Mutating a nanobody against an HTH cro/C1-type protein

The target is an HTH cro/C1-type domain-containing protein from Bacillota.

Target sequence: MTDTLEIKKIIRMKGFTLDTLSKKIGISRTSLSYKINNIVEFNAQEIKHIQKILELSNEQRDHIFFAEAVDK

Starting nanobody, numbered sequentially rather than by an antibody scheme: QVQLVESGGGLVQAGGSLRLSCAASGSISSSSNTGWYRQAPGKQRELVATILSDGEIHYADSVKGRFTISRDNAKNTVYLQMNSLKPEDTAVYYCRHIERRRGRYASYWGQGTQVTVSS

Predicted starting complex, target first:
Amino acid sequence: MTDTLEIKKIIRMKGFTLDTLSKKIGISRTSLSYKINNIVEFNAQEIKHIQKILELSNEQRDHIFFAEAVDK
Amino acid sequence: QVQLVESGGGLVQAGGSLRLSCAASGSISSSSNTGWYRQAPGKQRELVATILSDGEIHYADSVKGRFTISRDNAKNTVYLQMNSLKPEDTAVYYCRHIERRRGRYASYWGQGTQVTVSS
């Protein structure tokens, strides 16, 4: 699951909108919105691409895209 | 822990209406998304409607204009008003709750409520 609050913050800080980021990834704005809000999951290729575009460290990537609670 | 209870399903004739309720028990985070999904026999579960924590609402194209999702925060309940029902709307309807707690995310599902639309 994706940390919706944190990724939205980073997108704004890096000067992107959902529209401009979705174009760079190659998906629709609606599809990006669904994935950010956990309606649909990101695939591994999308995660890697977003990590590159937003300049995320491996730690930030894992914190954002693997945000599910463990054993709860 | 959050438990979800769906109600309001049943048998209805085509063109009729039903109102589904999803009541949450336990403590709920204000940073939560709640939605309705449905699964017909032999098909994958699909999104019907969802309401996000900021109030943004999304509908599947197949139900847009006929179904309305709403939330009553005082009762911790989300509703799905289903109008102009079609036989194709026949499915088990599931409530899903996604919330953020302590920087982590959890997803909860109800047990489902049957909706049957006769022609």

Every structure and every effect on binding described here comes from computation, not from an experiment.

The first candidate is A106S, in the nanobody's CDR3, where alanine only grazes the target's M1. Does this variant lose predicted affinity?

Result: No, it gains predicted affinity and becomes the working design. Serine brushes the target's M1 and A69. A small polar group may suit this edge of the site, but such faint contacts do not explain the gain.

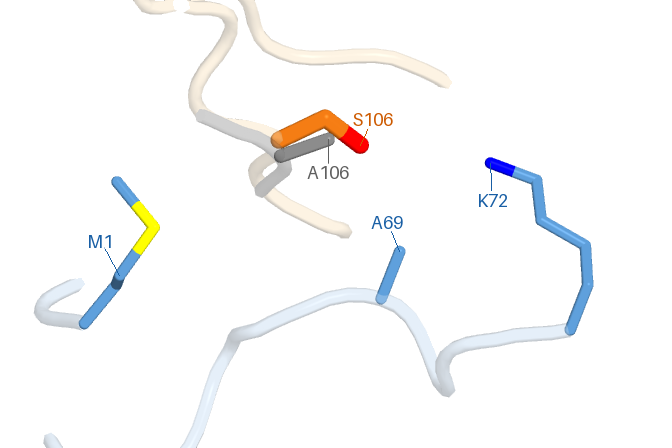
A106S near the target's M1, A69 and K72, with the old side chain gray, the new one orange and target residues blue. Only one of the repeated predictions is pictured each time, with dashes for its possible hydrogen bonds; some don't hold up in repeat predictions, and the text doesn't count them.

In CDR2, D54 forms a salt bridge with the target's K8. What would you expect from D54K, which reverses its charge?

Result: Expect roughly unchanged binding, and the working design keeps D54. Lysine finds no steady partner. Elsewhere, the binder's Y37 gains a hydrogen bond to the backbone of target I39 and its H58 settles against that same residue, while its Y105 stops packing against target T4. These shifts may offset the lost bridge, or the bridge may be worth little.

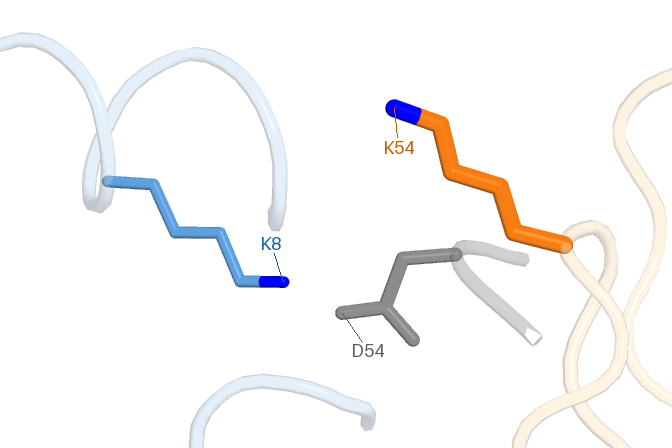
D54K, shown with the target's K8.

R100, in CDR3, makes a salt bridge with the target's D3 and rests against its L5. How would you rate R100V as a modification?

Result: Very harmful, by prediction, so R100 stays. The variant cannot be placed on the target with confidence. Valine has neither the charge nor the reach of arginine, so it probably gives up the pairing with D3 and may fall short of L5 as well.

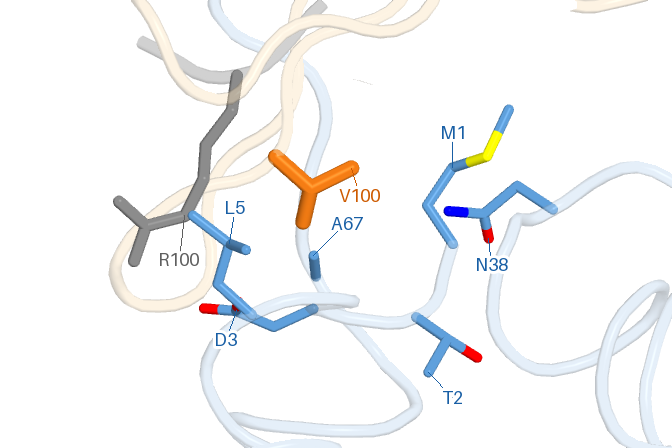
R100V amid target residues including M1, D3 and L5.

G103, also in CDR3, has only glancing contact with the target's D3 and A67. Before G103Y goes on an order sheet, is it expected to hurt binding?

Result: Yes, predicted binding suffers, and glycine is retained. No reliable bound arrangement emerges. Glycine allows backbone angles that other residues resist, so the loop may need that freedom, or it may accommodate a large ring poorly.

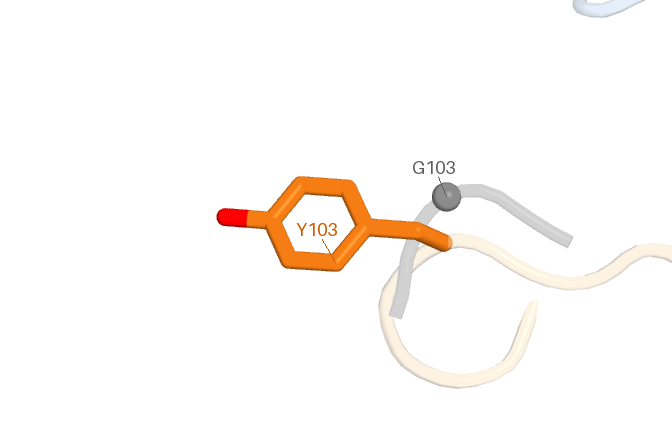
G103Y, with no target residue near enough to be drawn.

Y105 of CDR3 lies against the target's M1, D3 and T4, and hydrogen-bonds to D3 and to the backbone of T4 and L5. Its own backbone pairs with that of the target's A67 and A69. Is it true that Y105A would impair modelled recognition?

Result: True, recognition is predicted to be severely impaired, and the mutation is dropped. The modelled complex is too uncertain to read. Alanine could in principle keep the backbone pairing, which suggests that the ring and its hydroxyl supply much of the grip.

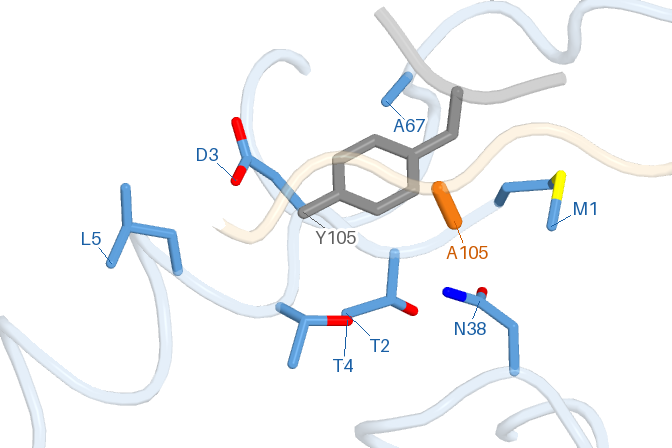
Y105A among target residues including M1, D3, T4 and L5.

Next door, R104 hydrogen-bonds to the backbone of the target's E68 and leans on its A69. The R104I variant and the working design should bind about equally: true or false?

Result: False; the variant is predicted to bind worse, so R104 remains. Isoleucine lies against E68, but its side chain cannot donate a hydrogen bond. The binder's Y37 gains a bond to the backbone of target I39, while its I98 loses contact with target M1. This target loop seems to prefer a long polar partner for its backbone.

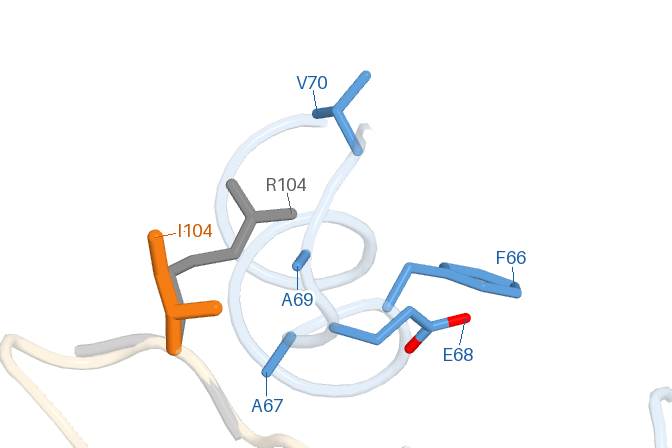
R104I beside the target's F66 through V70.

Over in CDR1, N33 hydrogen-bonds to the backbone of the target's N37. N33Q keeps the amide and lengthens the side chain by one carbon. Is affinity lost in the prediction?

Result: No, predicted affinity rises, and N33Q joins A106S in the working design. Glutamine bonds to the same backbone. The binder's I98 no longer packs against target N38, and its Y105 loses both the packing on target T4 and the bond to the L5 backbone. The longer arm may reach N37 with less strain, though the contacts alone do not account for the improvement.

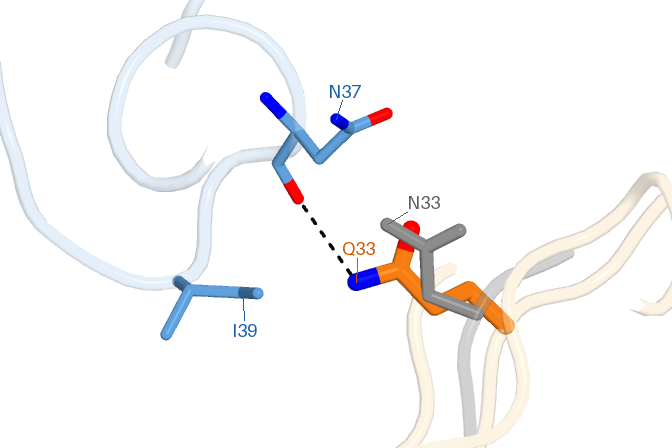
N33Q with the target's N37 and I39.

The binder's Y105 now rests on the target's M1, D3 and A67, hydrogen-bonds to D3 and the T4 backbone, and keeps its backbone pairing with A67 and A69. What would you expect if Y105I were applied?

Result: Expect weaker binding; tyrosine stays. Isoleucine preserves the packing partners and the backbone pairing, but loses the bonds to D3 and T4. The binder's R100 adds packing against target D3, and its R104 bonds to the backbone of target E68. Hydrophobic bulk apparently does part of tyrosine's job, with the hydroxyl a likely source of the remainder.

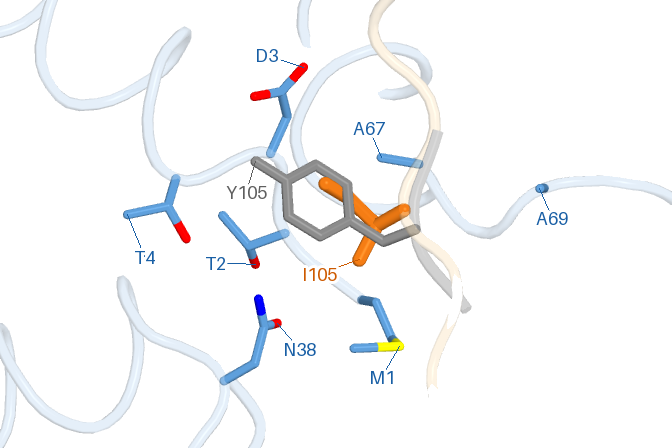
Y105I surrounded by target residues including M1, D3, T4, A67 and A69.

H58, in CDR2, just skims S33 and Y34 on a target helix. How do you rate H58T?

Result: Most likely very harmful to binding, as computed, and it is not carried forward. There is no dependable placement from which to read new contacts. Threonine is shorter than histidine and may leave a gap beside Y34, so even a light contact could matter.

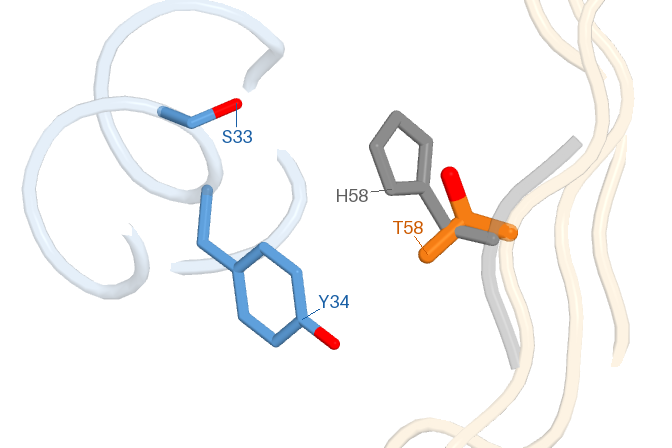
H58T laid onto the earlier design's pose, with the target's S33 and Y34.

Back in CDR3, S106 lightly touches the target's M1 and A69. Suppose S106F is about to be ordered: does the prediction say it hurts?

Result: Yes, predicted binding suffers badly, and serine is kept. Phenylalanine presses against A69, and the binder's Y105 regains its bond to the target's L5 backbone. However, the binder's R104 loses a bond to the backbone of target F66, and both R104 and Y105 come away from target A67. The ring probably makes room for itself at its neighbours' expense, where alanine and serine fit easily.

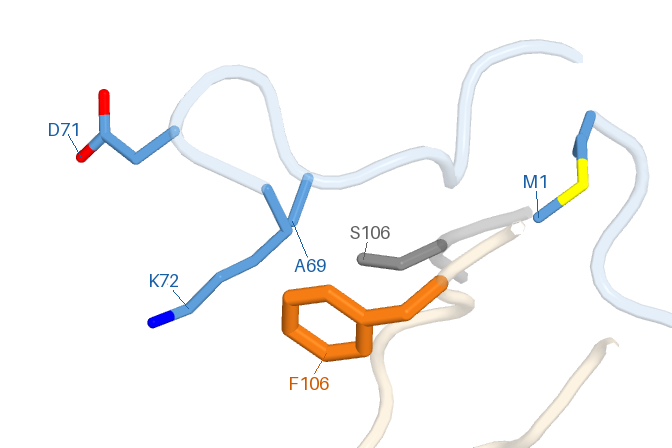
S106F near the target's M1, A69, D71 and K72.

The candidate H58Q puts a flexible amide in place of the CDR2 histidine that grazes the target's S33 and Y34. This would impair predicted recognition: true?

Result: Not true; modelled recognition holds about steady, and the working design is unchanged. Glutamine still brushes Y34. Its reach is similar to histidine's, which may be why it is tolerated where threonine is not.

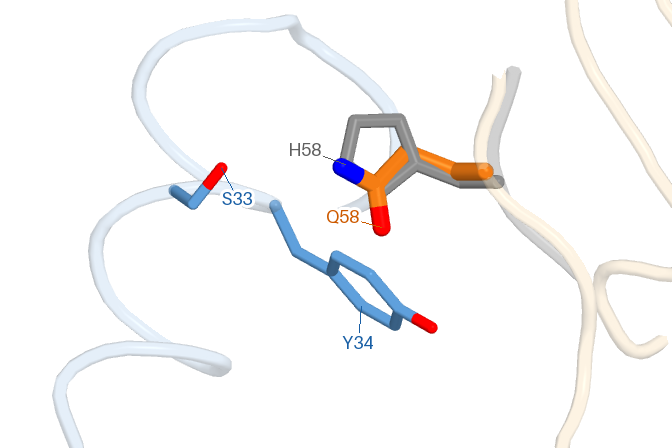
H58Q alongside the target's S33 and Y34.

I98, in CDR3, sits against the target's M1. The claim is that I98P and the working design bind about equally in the model. True or false?

Result: False; the variant is predicted to bind far worse, so I98 stays. No trustworthy complex is obtained. Proline restricts the backbone and removes its amide hydrogen, so it could distort the base of CDR3 as well as weaken the nonpolar contact with M1.

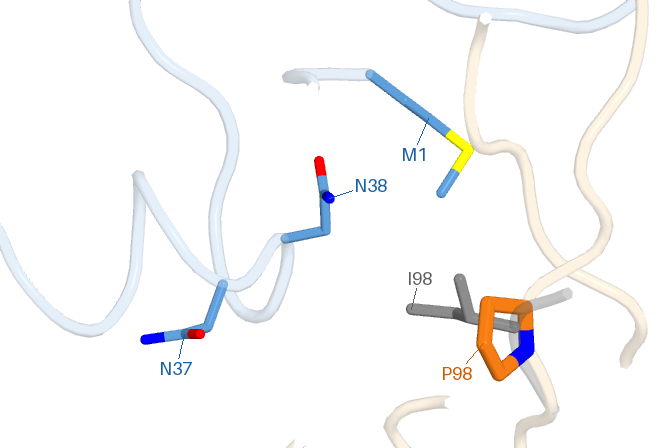
I98P superimposed on the earlier design's pose, with the target's M1, N37 and N38.

Y105N gives CDR3 a small polar residue in place of the tyrosine that packs against the target's M1, D3 and A67 and bonds to D3 and the T4 backbone. Does this variant lose computed affinity?

Result: Yes, a great deal of predicted affinity is lost, and Y105 is retained. How the variant would sit on the target is unclear. Since isoleucine costs less than either alanine or asparagine, bulk seems to be the first requirement here, and a polar group on a short side chain probably cannot reach the hydroxyl's partners.

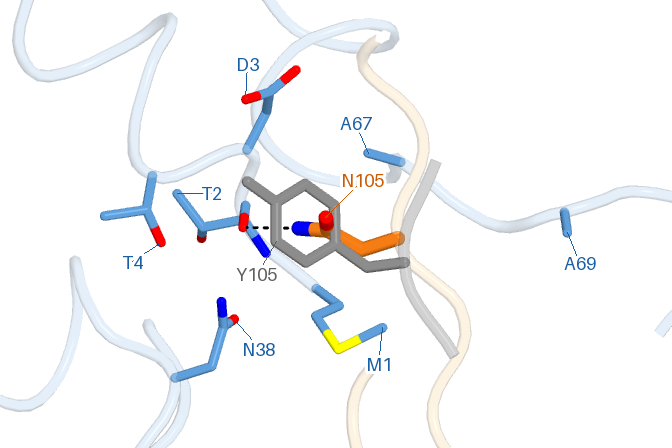
Y105N with target residues including M1, D3, T4 and A67.

H58I brings a branched hydrocarbon to the CDR2 position where histidine makes slight contact with the target's S33 and Y34. What would you expect against the target?

Result: Expect stronger binding, and H58I enters the working design. Isoleucine packs against Y34, which histidine and glutamine only graze. A nonpolar side chain covering part of an aromatic ring is a plausible source of the gain.

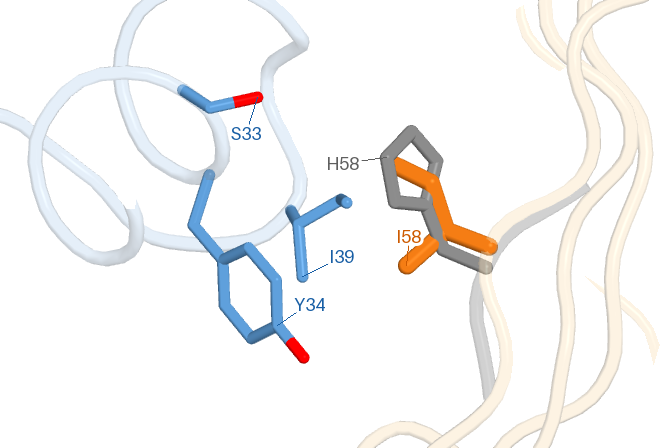
H58I next to the target's S33, Y34 and I39.

With the binder's I58 resting on the target's Y34, I58A trims that side chain to a methyl group. How would you rate this mutation?

Result: Very harmful, according to the prediction, so isoleucine stays. The variant settles into no convincing binding mode. Alanine is nonpolar but presumably too short to reach Y34, in keeping with the threonine result.

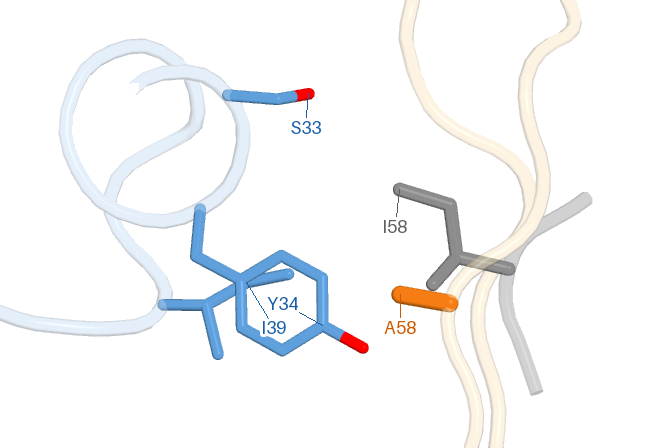
I58A and the target's S33, Y34 and I39.

L52, in CDR2, lies against the target's N37. Before anyone orders L52Q, should we expect it to hurt binding?

Result: Yes, binding suffers in the prediction, and leucine is kept. Glutamine hardly meets N37. The binder's E56 gains a salt bridge with target K8 and its I58 adds packing against target N37 and I39, while its R100 loses contact with target L5. Although N37 is polar, it seems better served by leucine's close fit than by an amide at this position.

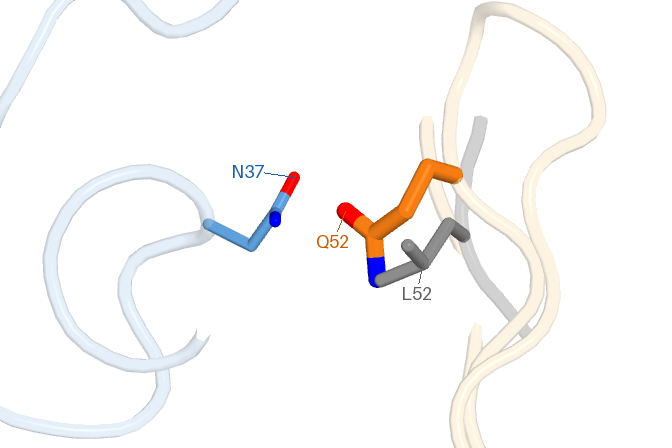
L52Q beside the target's N37.

The best design overall carries N33Q, H58I and A106S. It is predicted to bind far better than the starting nanobody, and its modelled interface is of moderate confidence.

Final sequence: QVQLVESGGGLVQAGGSLRLSCAASGSISSSSQTGWYRQAPGKQRELVATILSDGEIIYADSVKGRFTISRDNAKNTVYLQMNSLKPEDTAVYYCRHIERRRGRYSSYWGQGTQVTVSS

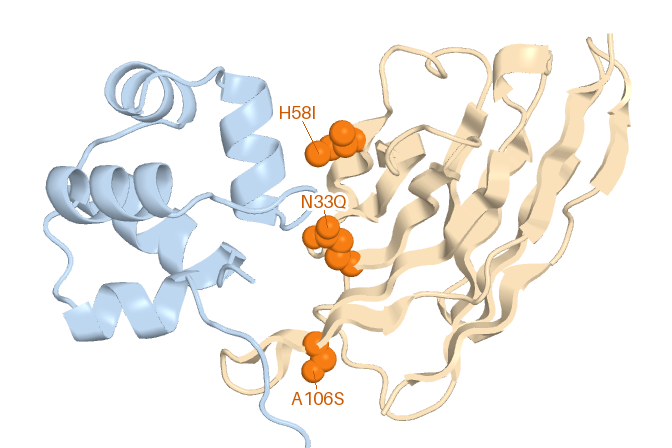
The whole final complex, with the target pale blue, the binder pale orange and the side chains changed by N33Q, H58I and A106S as orange spheres.

What, then, does this target want from a binder? The predictions favor a CDR3 that holds both the target's N-terminus and its loop around A67. That means arginine at 100 to pair with target D3, isoleucine at 98 against target M1, and tyrosine at 105 for bulk and hydrogen bonding together. They also favor a long hydrogen-bond donor such as arginine at 104, glycine at 103, and a small residue at 106, where serine is the best of those tried.

Around the target's Y34 and N37, the predictions favor glutamine at binder position 33 to bond with the N37 backbone, leucine at 52 to pack against N37, and a sizeable nonpolar residue such as isoleucine at 58 to cover Y34. The binder's L47, T50, R96 and S107 also contact the target in the model, but their importance is untested, while its salt bridge from D54 appears dispensable.

The predictions argue against short side chains at binder positions 58 and 105, large rings at 103 and 106, proline at 98 and a polar amide at 52, and against trading the arginine at 100 or 104 for a branched hydrocarbon.